# Substitutions in a minibinder against a SOUL heme-binding protein

The starting design is a helical minibinder of 73 residues that lays its third helix against a bacterial SOUL heme-binding protein.

Target sequence: MTERQKFDFVKKIPRSKVEIRRYHPCVIADVLVEAPYSQAASLGFRPLVTYISQNNIAMTAPVLQESTDSRSWIISFVMPEGMTLADLPNPQSSKITLRTLAEQLAAALPFTGITTTSKIQEKESELRLALTNESLTPIGTLRIARFDPPWKPGFLRYNEVILDINP

Starting design: MDWVDMIKELLEILKKYEKDGSLYERAKRALANPDNKALVYQVLQEAYEFAQENPELGSEEFEEFFRELAKLQ

Backbone model:
């Protein structure tokens, strides 16, 4: 079974599928990709999977995608729980940056299906509305979390959209 | 069917359709190192991309392979 990014469940927002979570500190590996939305995940996945396979680092879920501007994306792998920067070999690829993330309160909205641009916009609007209704303030950019490979039938793919929030 | 059986099946398909053999050799390494789940996943992703980029090469065999693979959790 593939390890998932660790968090503590805090609560579910009433009458919503949105969950409030406290994500544990972790290390992530990022790749910056300049590409259309539909190509970004595949292009970022290749250097990341090469890095972890060459260094016997366990695969985790999800694979993360977030926008940096209109044409650029960060694709990220989460390193297994408990690994530190000191535990991790320096990437040979200059495309990969390792960085630490502190403990972080966040809101996640799970959904199934193919992550088209229109679906992501719909889910982002749903997530932001739920936060507004609870007087919770999002910070930073939306991230897309994909948990399933492309060969899984689209209607079975599990995804989340996630926003960090203020305490 | 398990991951080992799936990689063995993939090797047979790649023998037929992959000309340069580089993915075949990575699949052999994945078979020899089944605890390296990242390498297994890398090989499966590369095979998926190969099939998408080469729809004229064994499309039915690749489609059936990935349909069966999708049943594994």
């Amino acid at each position: 079974m593939t390890e998932r990014q660790k968090f503590d469940f805090v609560k579910k927002i009433p009458r919503s599928k949105v969950e409030i979570r406290r994500y544990h500190p972790c290390v992530i590996a990022d790749v910056l990709v300049e590409a259309p939305y539909s190509q970004a995940a595949s292009l970022g996945f290749r250097p990341l999977v090469t890095y972890i396979s060459q260094n016997n680092i366990a695969m985790t879920a999800p694979v993360l995608q977030e926008s940096t501007d209109s044409r650029s994306w960060i694709i990220s792998f989460v390193m297994p729980e408990g690994m530190t920067l000191a535990d991790l070999p320096n990437p040979q690829s200059s495309k990969i940056t390792l960085r630490t993330l502190a403990e972080q309160l966040a809101a996640a909205l799970p959904f199934t299906g193919i992550t088209t641009t229109s679906k992501i916009q719909e889910k982002e609007s749903e997530l932001r509305l739920a936060l507004t209704n609870e007087s919770l303030t999002p910070i930073g950019t939306l991230r897309i979390a994909r948990f399933d490979p492309p060969w899984k039938p689209g209607f079975l793919r599990y995804n989340e959209v996630i926003l960090d929030i203020n305490p | 069917m398990d991951w080992v059986d799936m990689i063995k099946e993939l090797l047979e398909i790649l023998k037929k359709y992959e000309k340069d053999g580089s993915l075949y050799e990575r699949a052999k390494r994945a078979l020899a190192n089944p605890d390296n789940k990242a390498l297994v996943y890398q090989v499966l992703q590369e095979a998926y991309e190969f099939a998408q980029e080469n729809p004229e090469l064994g499309s039915e065999e690749f489609e059936e392979f990935f349909r069966e693979l999708a049943k594994l959790q």

Along helix 3, the binder's Ala38 and Gln42 meet a target helix at Val49, Ile52 and Ser53, while its Glu49 and Glu53 form salt bridges with target Arg46. Binder Tyr41, Leu44, Gln45 and Tyr48 face the target loop carrying Pro149, Pro150 and Trp151, joined by Phe66 and Leu69 from helix 4.

All structures and binding outcomes here come from computation, not experiment. Each step makes substitutions in the current lead, the best binder design so far.

1. Would the p.Phe66Ile variant be preferred over the starting design for engaging the target? No, the starting design is predicted to bind better. Binder Phe66 rests against target Trp151, and with isoleucine the binder has no reliably modelled position. A shorter, branched side chain may be a poor stand-in for a ring beside tryptophan.

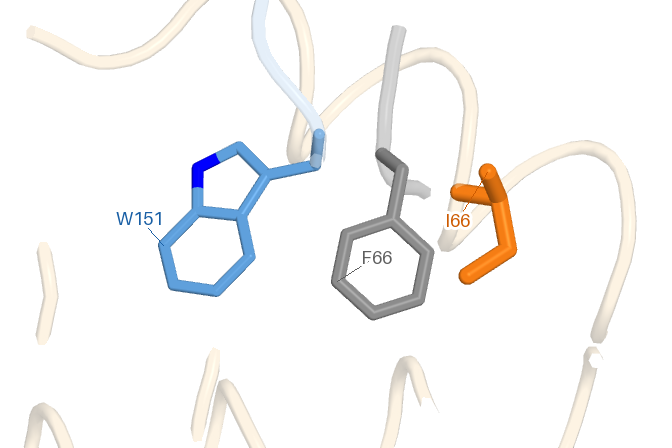
The p.Phe66Ile site beside target Trp151, with the old side chain in gray, the new one in orange and the target in blue. Each close-up shows one of several predicted models, with close polar atoms joined by dashes; the text counts only contacts that most of the models share.

2. Is the variant with p.Ala38Glu, p.Phe66His and p.Leu69Phe going to bind the target worse? Yes, the prediction is worse. Binder Ala38 sits against target Ile52 and Ser53, and the other two positions touch target Trp151. The variant's placement is uncertain. Crowding or added polarity could be responsible, but no single substitution can be blamed.

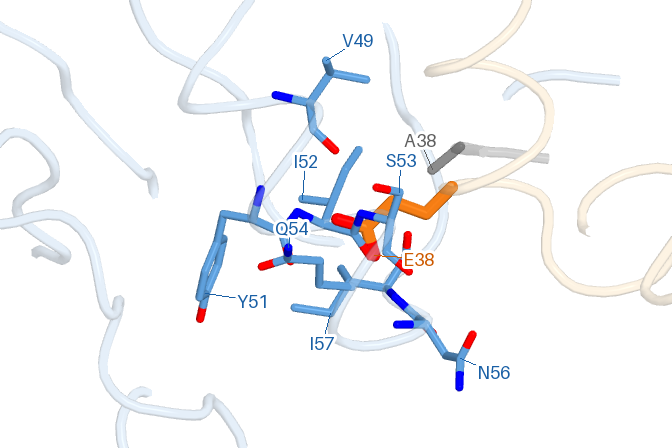
The p.Ala38Glu site, laid onto the earlier design's pose, near target Val49, Ile52, Ser53 and Ile57.

3. True or false: the p.Tyr41Glu variant binds the target less tightly than the current lead does. True, it is predicted to bind far less tightly. Binder Tyr41 lies among target Phe45, Met59, Pro149 and Trp151, and no convincing complex emerges with glutamate. The likely cost is trading a broad ring for a charge in hydrophobic surroundings.

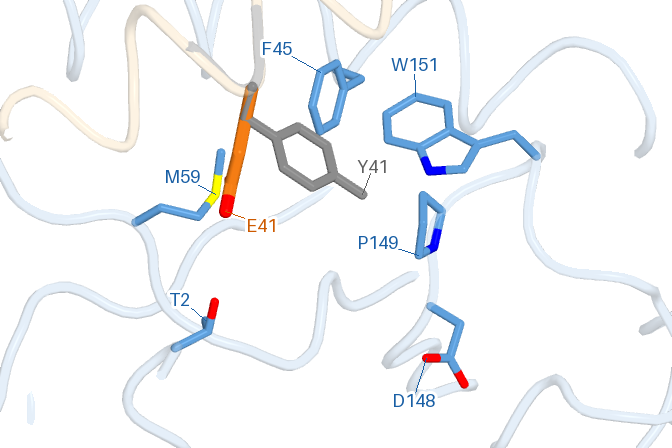
The p.Tyr41Glu site, laid onto the earlier design's pose, among target Phe45, Met59, Pro149 and Trp151.

4. What do p.Trp3Tyr and p.Glu9Ile do to the strength of the complex? They are predicted to strengthen it, and both are carried forward. Neither of these helix 1 positions touches the target consistently, before or after, so the contacts do not explain the gain.

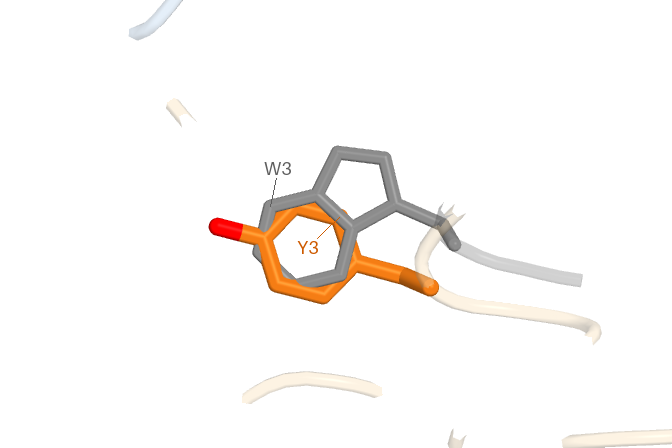
The p.Trp3Tyr site, with no target residue close enough to draw.

5. Would the p.Phe66Tyr variant be preferred over the current lead? No; neither is predicted to bind better, so phenylalanine stays. Tyrosine reaches from helix 4 to target Trp151 just as phenylalanine does, suggesting that the shared ring does the work and the hydroxyl is merely tolerated.

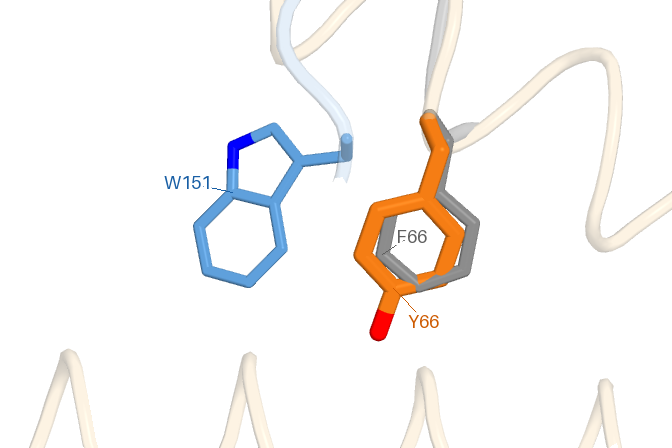
The p.Phe66Tyr site beside target Trp151.

6. Is the p.Gln45Phe variant going to bind the target worse? No, it is predicted to bind better, and it becomes the current lead. On helix 3, the glutamine touches target Phe45 and Pro150; the new ring keeps both and adds target Ser42. A nonpolar ring probably suits this aromatic and proline surface better than an amide does. Binder Asn36 and Leu39 also gain packing against target Asn56 and Ser53, respectively.

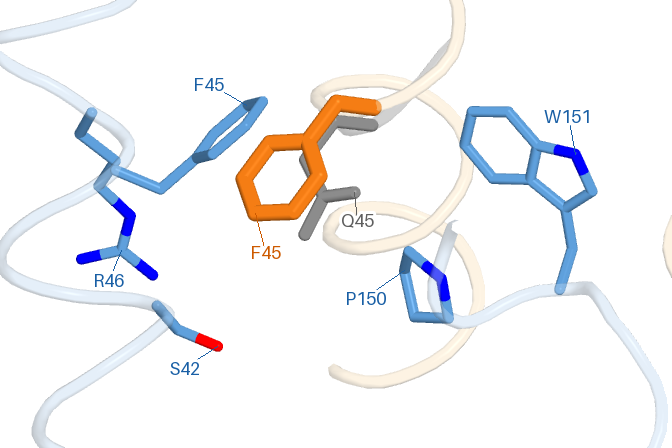
The p.Gln45Phe site with target Ser42, Phe45, Arg46, Pro150 and Trp151.

7. True or false: the variant with p.Ala38Ser, p.Gln42His and p.Glu49Asp binds less tightly than the current lead. False; predicted binding is roughly equal, and none is kept. Binder Ser38 adds hydrogen bonds to the backbone of target Ile52 and Ile57. Binder Gln42 by now hydrogen-bonds to target Thr50 and Ser53; histidine touches both but bonds only to Ser53. Binder Asp49 retains the bridge to target Arg46. Elsewhere, binder Tyr41, Phe45 and Tyr48 each lose an interaction, so gains and losses may cancel.

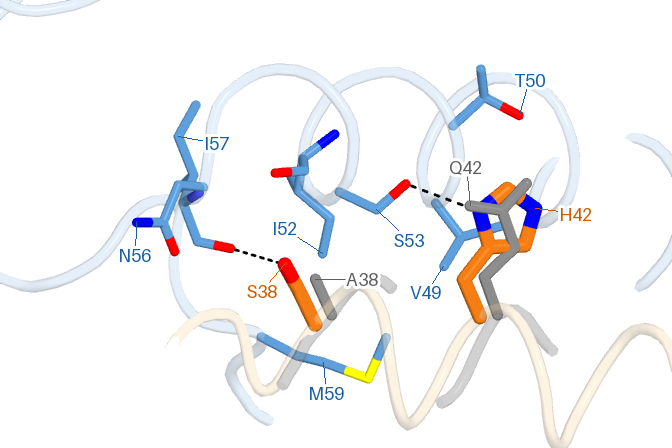
The p.Ala38Ser and p.Gln42His sites with target Val49, Thr50, Ile52, Ser53 and Ile57.

8. What do p.Leu11Ile, p.Glu18Asp and p.Arg29Tyr do to the strength of the complex? They strengthen it in the prediction, and all three join the current lead. They lie in helix 1, a loop and helix 2, without lasting target contact in either design. Binder Tyr3 now reaches target Trp151, while binder Glu53 loses its bridge to target Arg46. The helices may settle differently, but no one substitution can take the credit.

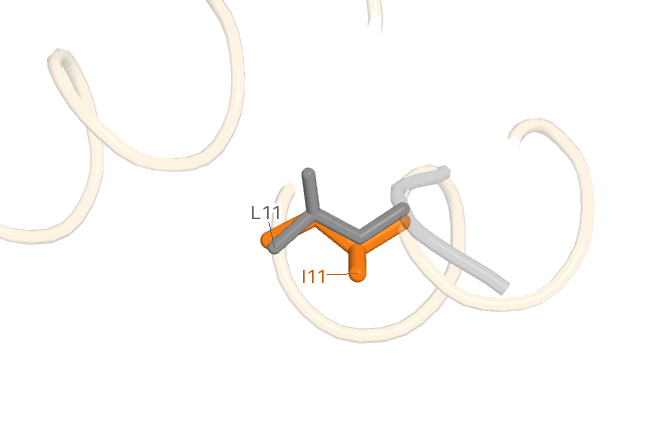
The p.Leu11Ile site, with no target residue near enough to show.

9. Would the p.Ala38Ile variant be preferred for engaging the target? No, the current lead is predicted to bind far better. Isoleucine keeps alanine's contacts with target Ile52 and Ser53 and adds Met59, but binder Asn36 and Gln42 both lose their hydrogen bonds to target Ser53. Extra bulk early in helix 3 probably pushes these polar partners apart.

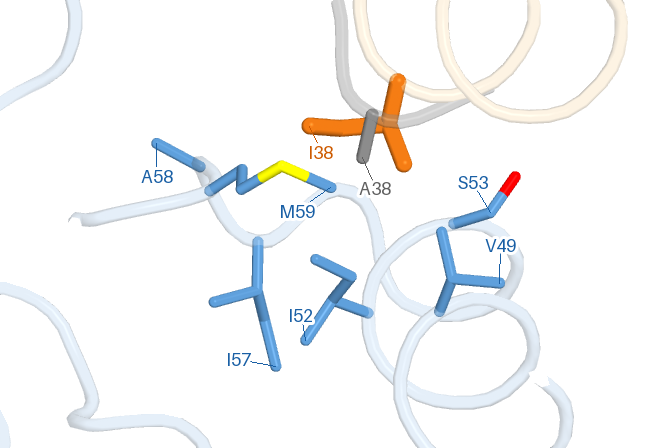
The p.Ala38Ile site with target Ile52, Ser53, Ile57 and Met59.

10. Is the p.Tyr48Asn variant going to bind the target worse? Yes, it is expected to bind far worse. From helix 3, tyrosine lies against target Pro150 and Trp151 and hydrogen-bonds to the Pro150 backbone. Asparagine keeps only the tryptophan contact, apparently being too short to do both jobs.

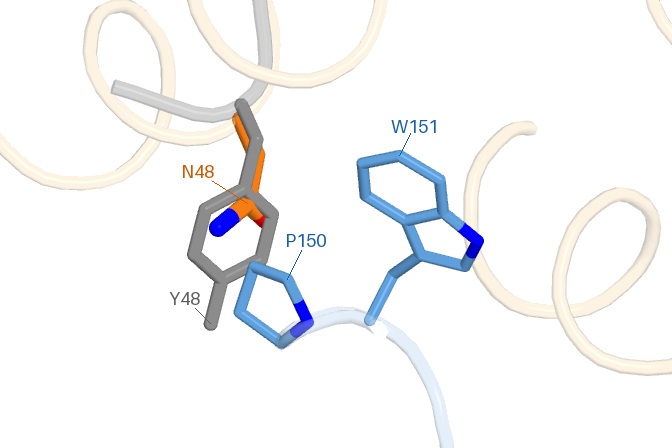
The p.Tyr48Asn site with target Pro150 and Trp151.

11. True or false: the p.Gln42Val variant binds less tightly than the current lead. True, its computed binding is much weaker. Valine still touches target Val49 but cannot make glutamine's hydrogen bonds to target Thr50 and Ser53. Those bonds seem to matter more than the salt bridge that appears between binder Glu46 and target Arg46.

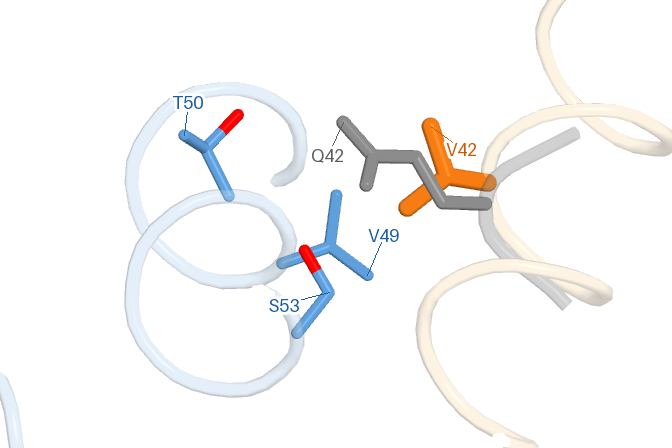
The p.Gln42Val site with target Val49, Thr50 and Ser53.

12. What does p.Phe66Ser do to the strength of the complex? It is predicted to weaken it. The small, polar serine fails to maintain the ring's contact with target Trp151, and binder Ala70, which touches that tryptophan in the current lead, loses it too. The ring may help seat this part of helix 4.

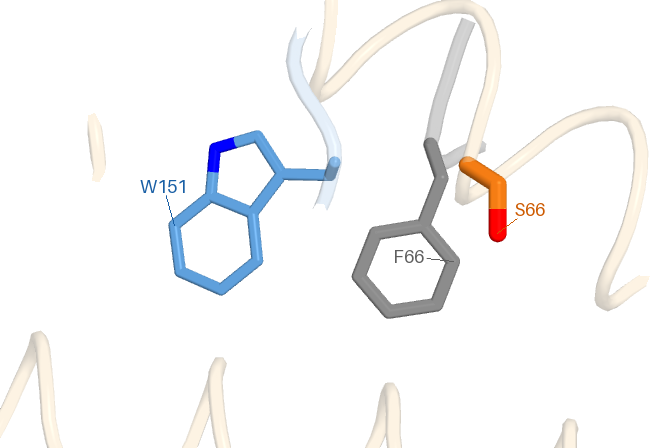
The p.Phe66Ser site beside target Trp151.

13. Would the p.Asn36Glu variant be preferred over the current lead? No, the lead's predicted binding is far better. From the loop before helix 3, asparagine hydrogen-bonds to the backbone of target Ser53 and rests on target Asn56. Glutamate only grazes Asn56. Unlike an amide, its carboxylate cannot donate a hydrogen bond, which plausibly explains the loss.

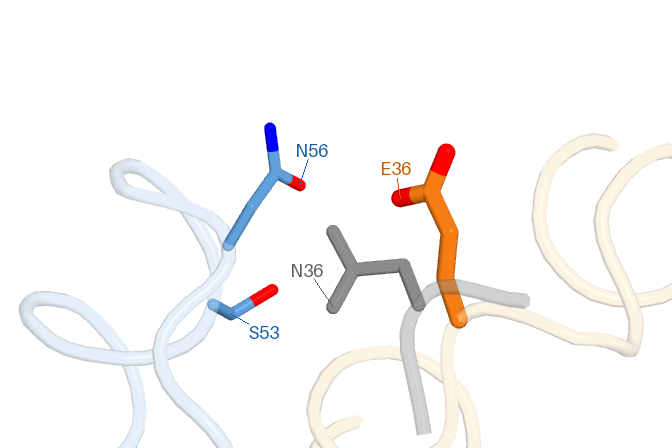
The p.Asn36Glu site with target Ser53 and Asn56.

14. Is the p.Tyr48Arg variant going to bind the target worse? Yes, far worse in the prediction. Arginine reaches target Pro150 but loses tyrosine's backbone hydrogen bond and its contact with target Trp151. Binder Phe66 and Ala70 also leave that tryptophan, and binder Tyr41 leaves target Phe45. Length alone appears unable to replace the ring and its hydroxyl.

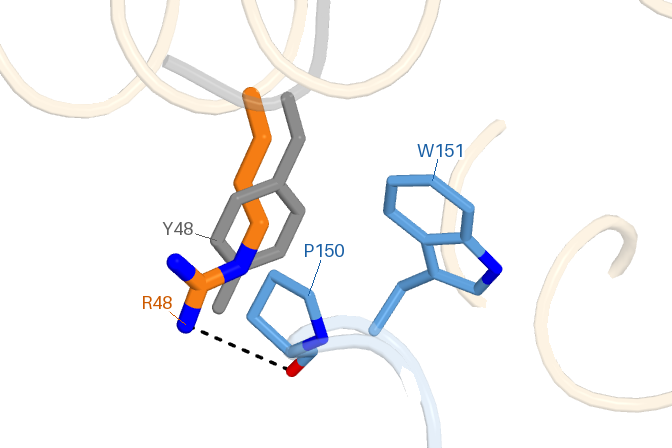
The p.Tyr48Arg site with target Pro150 and Trp151.

15. True or false: the variant with p.Phe45Thr, p.Tyr48Arg and p.Phe66Trp binds less tightly than the current lead. True, it is expected to bind far less tightly. The rings being replaced lie around target Pro150 and Trp151, and the variant cannot be placed with confidence. Step 14 suggests that the arginine could suffice, leaving the effects of the other two unknown.

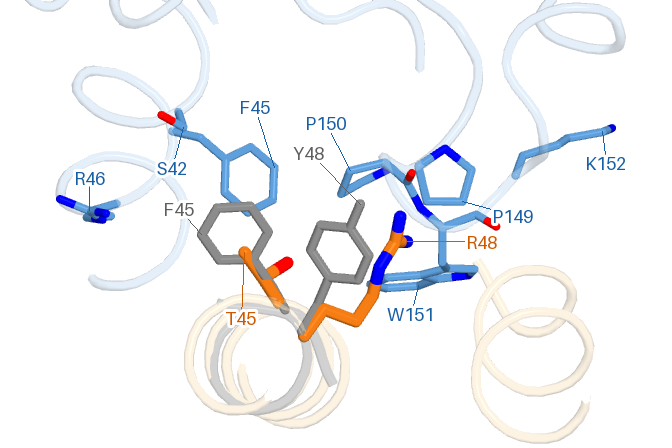
The p.Phe45Thr and p.Tyr48Arg sites, laid onto the earlier design's pose, near target Phe45, Pro150 and Trp151.

16. What does p.Glu49Asp do to the strength of the complex? It weakens the modelled binding. The salt bridge to target Arg46 survives, but binder Tyr41 loses target Phe45 and Pro149, and binder Tyr3 loses target Trp151. Helix 3 may shift to let the shorter acid reach. In step 7, the accompanying substitutions or the different lead may mask this cost.

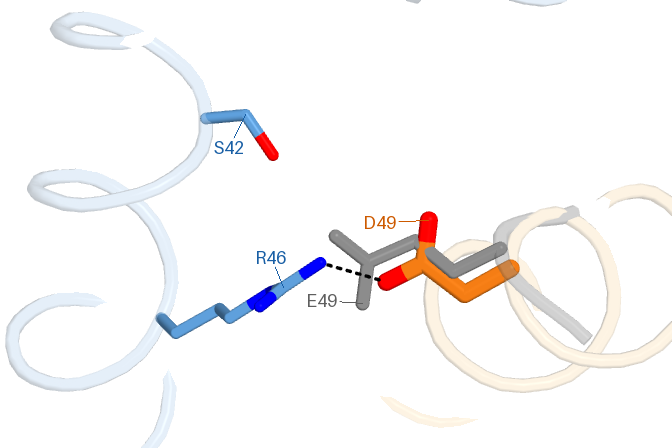
The p.Glu49Asp site with target Ser42 and Arg46.

17. Would the variant with p.Asn36Thr, p.Ala38Leu and p.Leu44Arg be preferred for engaging the target? No, the current lead is predicted to bind far better. In the lead, the first two positions meet target Ser53 and the third touches target Trp151. The variant finds no dependable arrangement. A lost hydrogen bond, crowding and a buried charge are all possible causes, and this step cannot separate them.

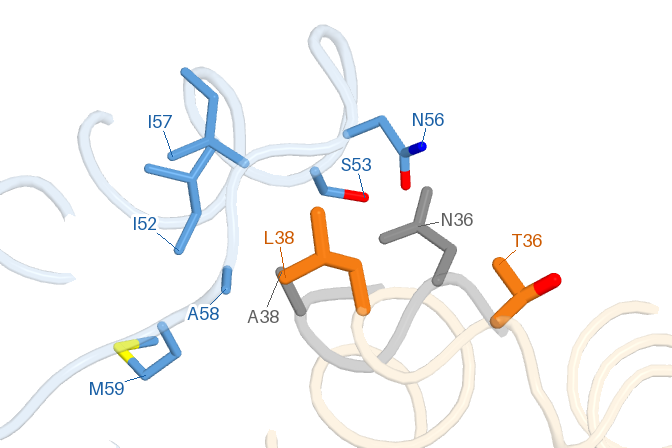
The p.Ala38Leu and p.Asn36Thr sites, laid onto the earlier design's pose, near target Ile52, Ser53 and Asn56.

18. Is the variant with p.Tyr3Phe, p.Ala32Lys and p.Gln42Glu going to bind the target worse? Yes, its predicted binding is worse. Binder Phe3 lacks tyrosine's contact with target Trp151, while position 32 in helix 2 has no consistent target contact either way. Binder Glu42 preserves the packing on target Val49 and the hydrogen bonds to target Thr50 and Ser53. The lost contact or the new charges could be responsible.

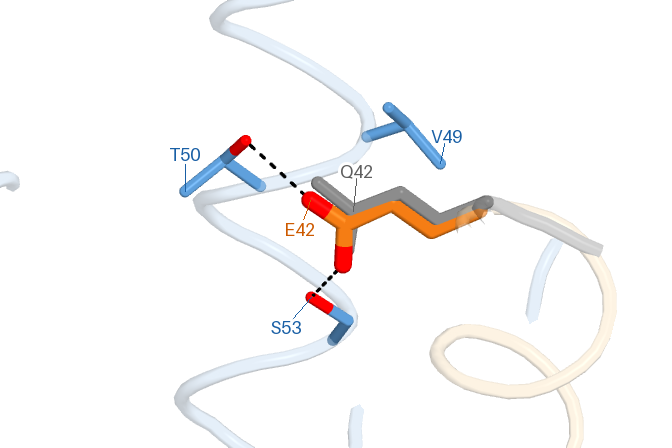
The p.Gln42Glu site with target Val49, Thr50 and Ser53.

The best design overall is the lead from step 8, carrying p.Trp3Tyr, p.Glu9Ile, p.Leu11Ile, p.Glu18Asp, p.Arg29Tyr and p.Gln45Phe. It is predicted to bind far better than the starting design, through a confidently modelled interface.

Final design: MDYVDMIKILIEILKKYDKDGSLYERAKYALANPDNKALVYQVLFEAYEFAQENPELGSEEFEEFFRELAKLQ

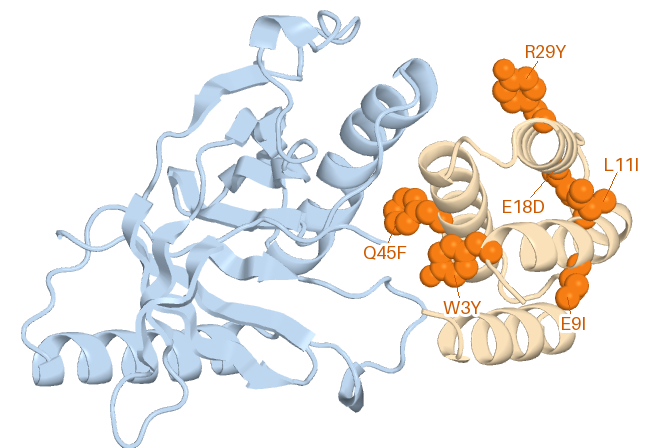
The whole final complex, with the target in pale blue, the binder in pale orange and the side chains that differ from the start as orange spheres.

The predictions favor a binder that surrounds target Trp151 and the nearby Phe45, Pro149 and Pro150 with rings and nonpolar side chains. On the binder, that means tyrosine at 41 and 48, phenylalanine at 45, and phenylalanine or tyrosine at 66, with Tyr3, Leu44, Leu69 and Ala70 completing the packing. Along the target helix, they favor binder Asn36 as a hydrogen-bond donor, a small residue at 38, a hydrogen-bonding one such as glutamine at 42, and glutamate at 49 to meet target Arg46. Substitutions outside the interface can also help. The predictions argue against bulk at binder position 38, an acid at 36 or 41, a small nonpolar residue at 42, and removal of the rings at 48 and 66.